# Redesigning a minibinder for a DUF2325 protein

The target was a DUF2325 domain-containing protein from Lachnospiraceae.

Target sequence: MSVVIVGGHDRMVSQYKKICKEHKCKVKVFTQMRADFCNQIGKPDAVILFTNTVSHKMVRCAVAEAEKNDAEIIRSHTSSQAALNKILSQICA

Starting binder sequence: GNYVELEFIAEGFSEEEAREIEEALRPLIEELREKARRKGVKKIRIGVEDGVVFVDLSGIISQAIPAEELTRKNPEKAIRLIEELIREMIRDLQ

Folding the sequences together gives this model.
């Protein structure tokens, strides 16, 4: 299973990678989304948006790309380890 | 200032094994470094750390896959997994 995380904090990236490993997920993390990288979201099984840390432009770009590629979109207003664990438990079960 | 710093990490491998892994991957690492330089990346981190195989382009993209097979400290397997991730990142930077 593959997931894309948009948002969060740079200092949390290694923790996000560890949590995704524990759920046996391949992960790609964009803590900031440059316009020239939006199509790099690709075709994951799910896109996780940490809305507390992203701009309106990042949200619009990520949602449009996810919809184009039929990826499930999950929004979370918090970007903690616990928030990610809960989301992954629901989509990787 | 067009230099791209490279950090190679091979957690769980000896210094000699880590050198062997990095050397086997050197042509691909240099290709990735050049493409990342064009995108304004300042630092690349690649390797095995905390049970994942990863490639990080500082400030842009971080990718990781679970590395359960590497718990057995197999340099040839590490080379194959890291190679696949580097090639994927190179395609992404096209």
């Amino acid at each position: 299973m593959s997931v894309v995380i948009v948002g969060g904090h740079d200092r949390m990236v290694s923790q996000y990678k560890k949590i995704c490993k524990e759920h046996k997920c391949k992960v790609k993390v964009f803590t900031q989304m440059r316009a020239d990288f939006c199509n790099q979201i690709g075709k994951p099984d799910a896109v996780i948006l940490f809305t507390n840390t992203v701009s309106h432009k990042m949200v619009r770009c990520a949602v449009a790309e996810a919809e184009k590629n039929d990826a499930e979109i999950i929004r979370s207003h918090t970007s903690s380890q616990a928030a990610l664990n809960k989301i992954l438990s629901q989509i990787c079960a | 200032g067009n230099y791209v710093e490279l950090e190679f990490i091979a957690e769980g491998f000896s210094e000699e094994e880590a050198r062997e892994i990095e050397e086997a991957l050197r042509p691909l690492i240099e290709e990735l470094r050049e493409k990342a330089r064009r995108k304004g990346v300042k630092k690349i981190r690649i390797g095995v750390e905390d049970g994942v195989v990863f490639v990080d382009l500082s400030g842009i993209i971080s990718q990781a896959i679970p590395a359960e097979e590497l718990t057995r400290k197999n340099p040839e397997k590490a080379i194959r997994l890291i190679e696949e991730l580097i090639r994927e990142m190179i395609r992404d930077l096209q």

All structures here were modeled, and every verdict on binding is a prediction drawn from them, not a measurement.

## The binder's fourth strand and its neighbors

Round 1 put leucine in place of Glu68, a binder loop residue that only grazed the target's Lys24. The mutation was predicted to be strongly deleterious and was dropped. No reliable bound structure emerged, and so slight an original contact did not explain the loss.

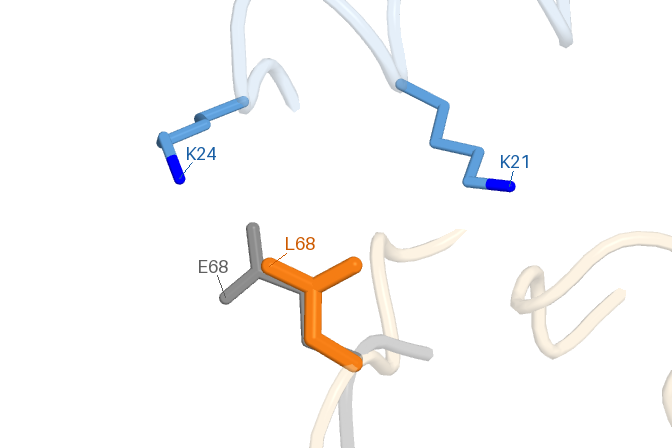
Leucine in place of Glu68 near target Lys21 and Lys24, with the old side chain gray, the new one orange and target residues blue. Throughout, dashed lines are the polar contacts of just the one model drawn; some don't hold up in repeat predictions, and the text doesn't count them.

Round 2 tried tyrosine in place of Ala64, on the binder's fourth strand. The alanine rested against the target's Lys17 and shared a backbone hydrogen bond with its Val27. This was predicted to weaken binding greatly, and the parent sequence stood. The binder could not be placed with confidence, perhaps because this particular sequence did not accommodate the ring.

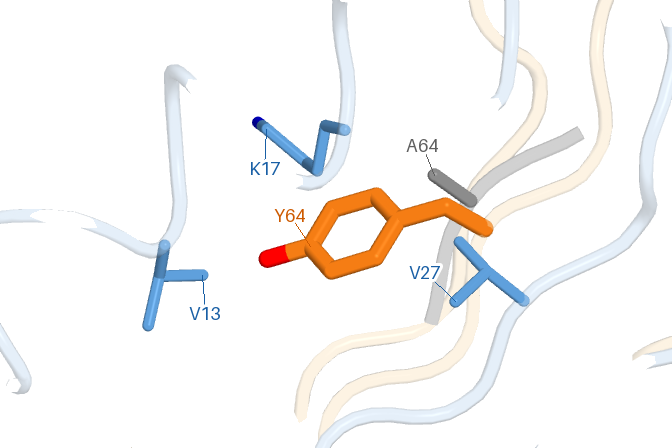
Tyrosine in place of Ala64, with target Val13, Lys17 and Val27.

Round 3 combined glutamine in place of Ile60, glycine in place of Gln63 and, on the second helix, isoleucine in place of Leu93. On the target, Ile60 had touched Arg34 and Phe37, Gln63 had touched Lys28, and Leu93 had touched Phe37. The set was computed to be unfavorable and was not kept. Gln60 hydrogen-bonded to the target's Arg34, but Gly63 and Ile93 hardly reached the target. Glycine gives up side-chain packing and tends to loosen a strand, which may have contributed.

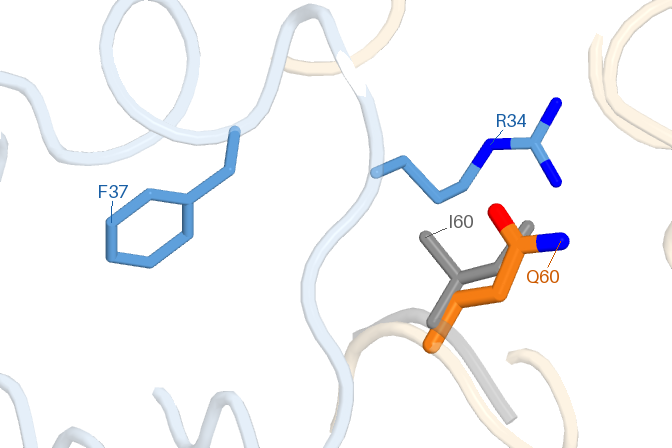
Glutamine in place of Ile60, with target Arg34 and Phe37.

In round 4, the binder received tyrosine in place of Ser62, valine in place of Gln63 and asparagine in place of Glu88. Ser62 had paired its backbone with the target's Val29, Gln63 had lain against target Lys28, and Glu88, on the second helix, had formed a salt bridge with target Lys26. Predicted to be very harmful, the trio was discarded. It gave no dependable pose, and no single mutation could be blamed.

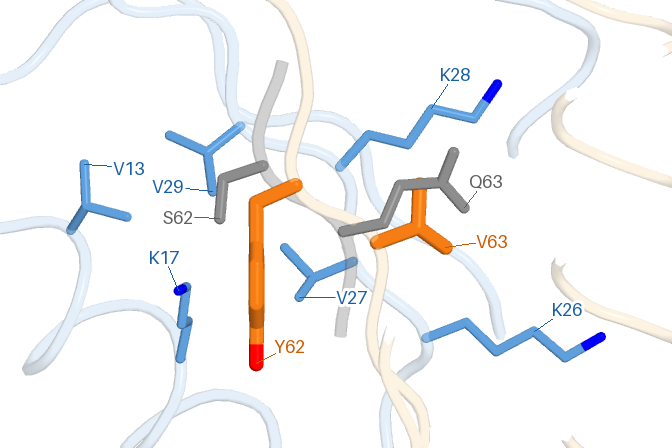
Tyrosine in place of Ser62 and valine in place of Gln63, with target Val13, Lys17 and Lys26 through Val29.

Round 5 placed glutamate at Ser62 and valine at Ala64, whose backbones bonded to the target's Val29 and Val27, respectively. The pair was predicted to weaken binding sharply, leaving the parent sequence unchanged. No convincing complex formed in the model. One possible cost was burying a charge beside the target's nonpolar Val29.

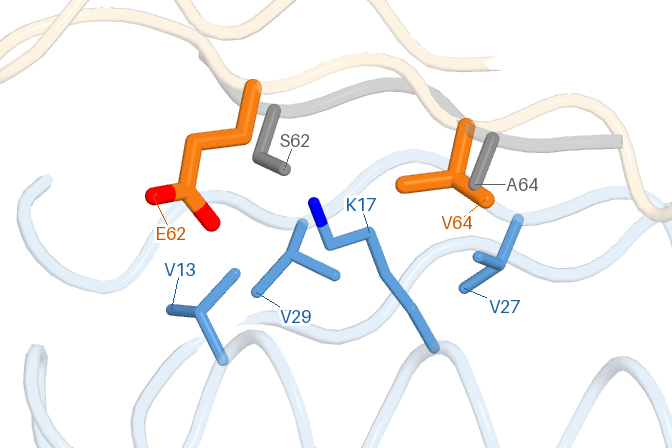
Valine in place of Ala64 and glutamate in place of Ser62, laid onto the parent's pose, with target Val13, Lys17, Val27 and Val29.

Round 6 changed the same backbone-paired positions, with phenylalanine in place of Ser62 and glutamine in place of Ala64. It also put glutamate in place of Ile60, which leaned on the target's Arg34 and Phe37. The combination was computed to be highly unfavorable and was set aside. Glutamate could in principle pair with the arginine, but there was no trustworthy structure to show what any of the new side chains did.

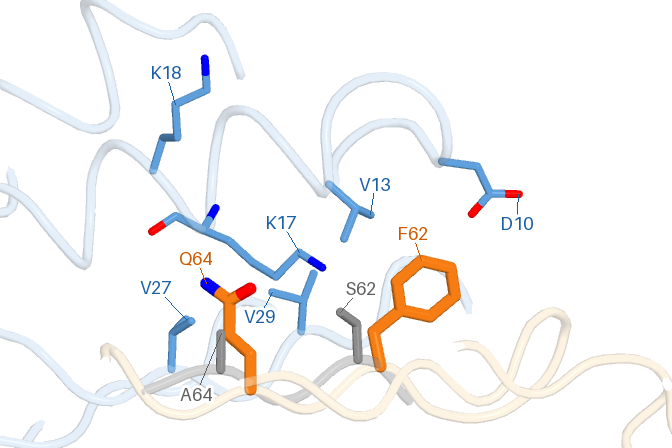
Glutamine in place of Ala64 and phenylalanine in place of Ser62, laid onto the parent's pose, with target residues including Val13, Lys17, Val27 and Val29.

## The second helix and the start of the fourth strand

Round 7 put aspartate in place of Glu88, the binder's salt-bridge partner for target Lys26. It was predicted to be neutral, and the parent sequence kept its glutamate. The shorter side chain made no consistent contact with the target, suggesting that this salt bridge added little.

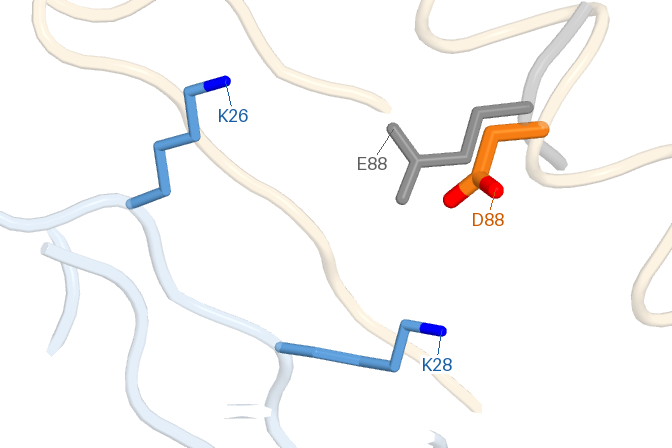
Aspartate in place of Glu88, with target Lys26 and Lys28.

Round 8 put tyrosine in place of Ile60, which sat against the target's Arg34 and Phe37. The mutation was predicted to be beneficial and entered the parent sequence. Tyr60 still lay against target Arg34 and added a hydrogen bond to target Gln40, while binder positions 39, 60 and 93 all lost touch with target Phe37. Tyrosine probably suited this polar patch because it offers both a flat face for an arginine and a hydroxyl for hydrogen bonding. Contact with Phe37 appeared dispensable.

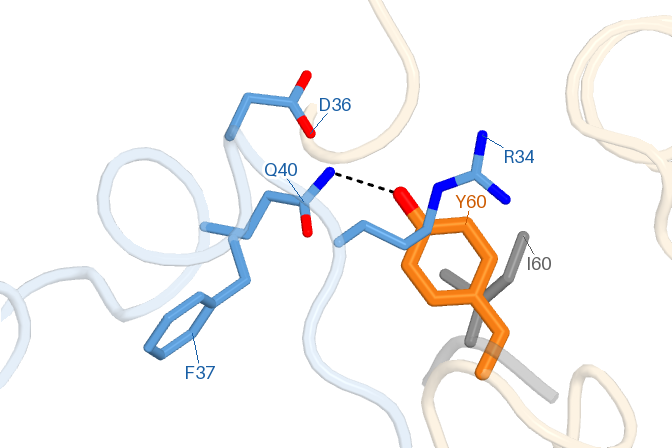
Tyrosine in place of Ile60, with target Arg34, Asp36, Phe37 and Gln40.

Round 9 paired glycine in place of Ile61 with glutamate in place of Asp92. Ile61 had nestled against the target's Lys28 and Phe30. Asp92, on the second helix, had a salt bridge to that same lysine and a backbone hydrogen bond with target Gln40. The mutations were predicted to be severely deleterious, and neither was retained. The binding mode became uncertain, plausibly through lost nonpolar packing and a floppier strand, although the longer acid may also have mattered.

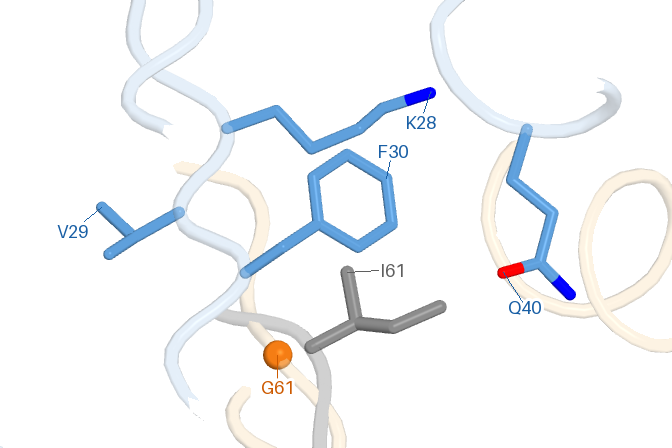
Glycine in place of Ile61, laid onto the parent's pose, with target Lys28, Val29, Phe30 and Gln40.

## Where the binder's sheet meets the target's helix and strand

Round 10 introduced methionine in place of Ser62 and tyrosine in place of Ala64. The old residues had paired backbones with the target's Val29 and Val27, and the alanine had also touched its Lys17. Together the mutations were predicted to strengthen binding, and both were carried forward.

The backbone bonds survived. Met62 now pressed against target Tyr16 and Val29, and Tyr64 spread across target Tyr16, Lys17, Cys20 and Val27. Lys17 traded its salt bridge with binder Asp56 for bridges with binder Glu49 and Asp50. The gain likely came from filling space between the target's helix and strand. The same tyrosine had been predicted to be very harmful in round 2, without Tyr60 or Met62, so its effect seemed to depend on its neighbors.

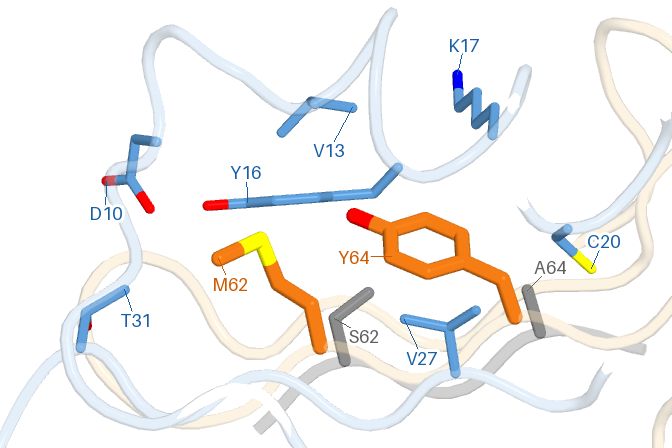
Tyrosine in place of Ala64 and methionine in place of Ser62, with target residues including Val13, Tyr16, Lys17, Cys20 and Val27.

Round 11 brought aspartate in place of Gly59, phenylalanine in place of Ile61 and lysine in place of Ile65. The loop glycine had made backbone hydrogen bonds with target Asp10, Thr31 and Gln32. Ile61 had contacted target Lys28 and Phe30, and Ile65 target Lys26. These changes were computed to be strongly unfavorable and were dropped. With no credible pose, charge repulsion remained only a suspect: an acid had been placed near the target's Asp10 and a base near its Lys26.

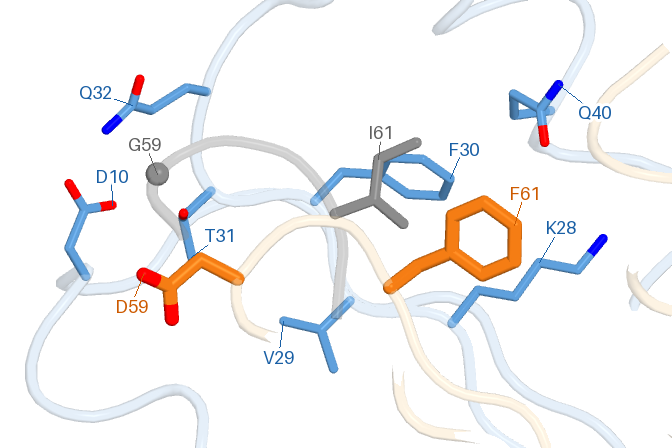
Phenylalanine in place of Ile61 and aspartate in place of Gly59, with target Asp10, Lys28 through Gln32, and Gln40.

Round 12 put isoleucine in place of Phe54, methionine in place of Ser58 and serine back in place of Met62. Phe54, on the third strand, had no lasting target contact, and the loop residue Ser58 only brushed target Asp10. Met62 had lain against target Tyr16 and Val29. The set was predicted to be helpful and became the new parent sequence.

Ile54 reached the target's Lys17, while Met58 still only skimmed its Asp10. Ser62 kept the backbone bond to target Val29, which Tyr64 now touched as well, and Tyr60 gained a backbone bond to target Gln32. The strand may have settled more snugly, though no mutation was tested alone. In this setting, Tyr64 did not need Met62.

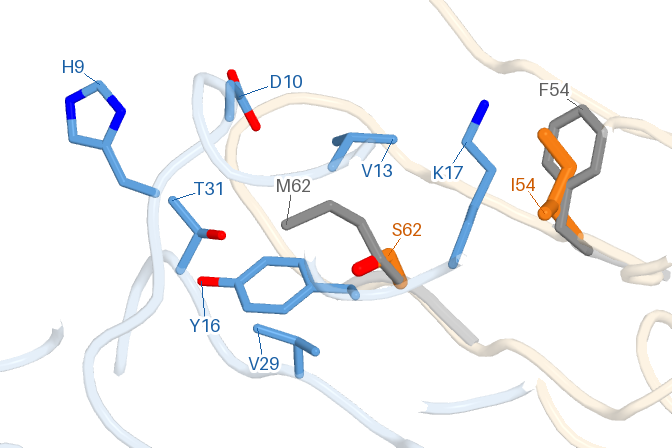
Serine in place of Met62 and isoleucine in place of Phe54, with target residues including Asp10, Tyr16, Lys17 and Val29.

Round 13 tried phenylalanine in place of Tyr64 and tyrosine in place of Glu88. Tyr64 had touched the target's Tyr16, Lys17, Cys20, Val27 and Val29, and Glu88 had bridged to its Lys26. The pair was predicted to weaken binding greatly and was not adopted. No well-defined complex resulted. Since the salt bridge had seemed expendable in round 7, the missing hydroxyl at 64 or the new bulk at 88 was a likelier cause.

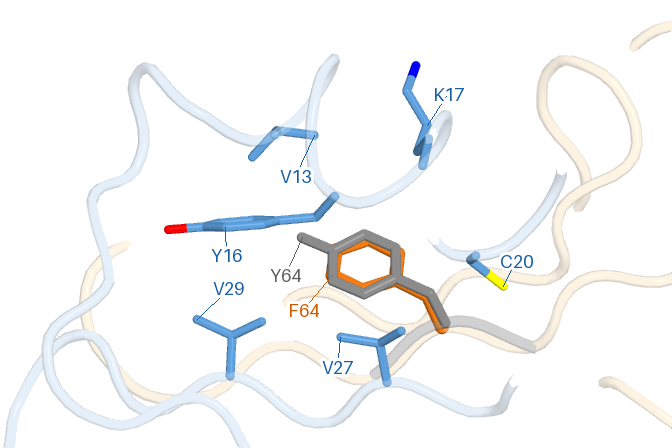
Phenylalanine in place of Tyr64, laid onto the parent's pose, with target Val13, Tyr16, Lys17, Cys20, Val27 and Val29.

Round 14 used tryptophan in place of Tyr60 and aspartate in place of Ile65. Tyr60 had bonded to the backbone of target Thr31 and Gln32 while resting on target Arg34, and Ile65 had lain along target Lys26. Computed to be highly unfavorable, both mutations were left behind. Trp60 kept the Thr31 and Arg34 contacts but lost the Gln32 bond. Asp65 touched Lys26 without forming a salt bridge, and binder Asp50 switched its bridge from target Lys17 to Lys21. A bulkier ring, or aspartate's poor fit in strands, may have disturbed the pairing.

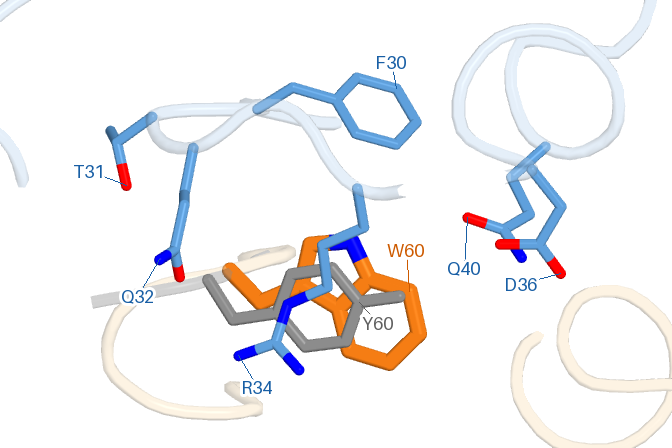
Tryptophan in place of Tyr60, with target Phe30, Thr31, Gln32, Arg34, Asp36 and Gln40.

## The flanks of the interface

Round 15 put glutamate in place of Asp50, a binder loop residue with a salt bridge to target Lys17 and a backbone hydrogen bond with target Lys21. It was predicted to be harmless but no improvement, so the aspartate stayed. Glu50 held the salt bridge and lost the hydrogen bond, while binder Lys39 gained a bridge to target Asp36. Preserving the negative charge may have been enough.

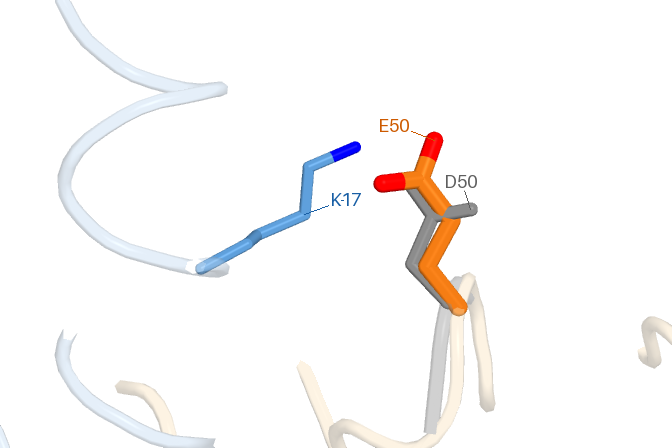
Glutamate in place of Asp50, with target Lys17.

Round 16 combined arginine in place of Lys39 with methionine in place of Val52. Lys39, on the first helix, had a backbone hydrogen bond with target Arg34, and Val52, on the third strand, sat against target Lys17 and Cys20. The mutations were predicted to be strongly deleterious and were discarded. The model found no secure placement for the binder. Methionine might have crowded the target's helix, but its effect could not be separated from the arginine's.

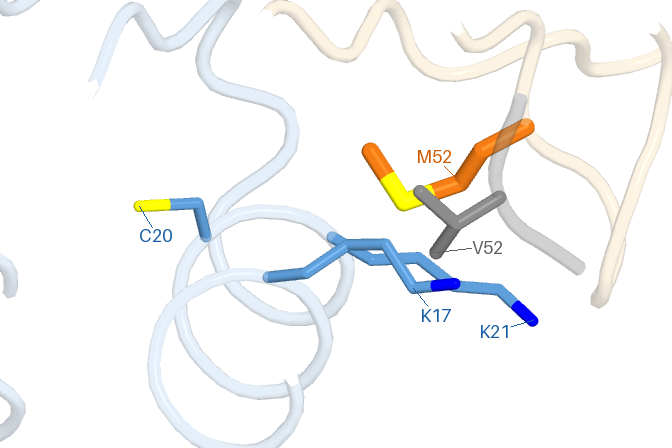
Methionine in place of Val52, with target Lys17, Cys20 and Lys21.

Round 17 put phenylalanine in place of Lys39, glutamate in place of Tyr60 and aspartate in place of Glu88. Lys39 and Tyr60 had both contacted the target's Arg34, Tyr60 had also paired with its Thr31 and Gln32, and Glu88 had bridged to its Lys26. The set was predicted to be very harmful, and the parent sequence stood. There was no reliable structure to inspect, but Asp88 alone had been neutral earlier, which pointed toward positions 39 or 60.

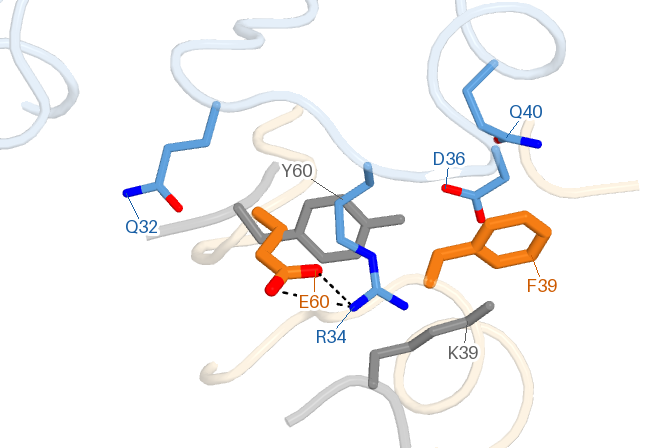
Glutamate in place of Tyr60 and phenylalanine in place of Lys39, with target Gln32, Arg34, Asp36 and Gln40.

## What this target wants from a binder

The best design came from round 12, with isoleucine in place of Phe54, methionine in place of Ser58, and tyrosines in place of Ile60 and Ala64. Together these were predicted to strengthen binding greatly over the start.

Final binder sequence: GNYVELEFIAEGFSEEEAREIEEALRPLIEELREKARRKGVKKIRIGVEDGVVIVDLMGYISQYIPAEELTRKNPEKAIRLIEELIREMIRDLQ

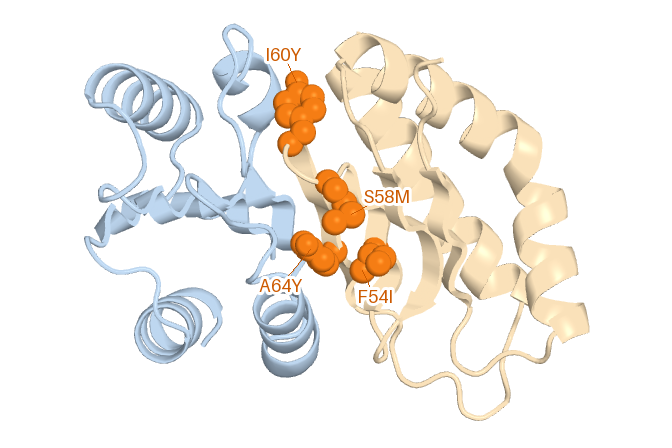
The whole final complex, with the target pale blue, the binder pale orange and side chains that differ from the start as orange spheres.

The predictions favored a binder strand whose backbone at positions 60, 62 and 64 paired with the target's Thr31 and Gln32, Val29, and Val27, respectively. Tyrosine at 60, against target Arg34, was the only mutation predicted to help on its own. Tyrosine at 64 covered the space between the target's helix and strand, but was favored only alongside other changes, including Tyr60. Position 62 accepted serine or methionine.

Around that strand, the favored binder had branched nonpolar residues: Ile61 on target Lys28 and Phe30, Ile65 on target Lys26, and Val52 and Ile54 against the target's helix. Acids at 49, 50 and 92 met the target's Lys17 and Lys28, whereas the salt bridge from 88 seemed optional.

The predictions argued against leucine at binder position 68. More tentatively, because these came in combinations, they disfavored glycine within the fourth strand, acids at 59, 60 or 62, aromatic rings at 61 or 62, either charge at 65, and replacing either interface tyrosine with another aromatic residue.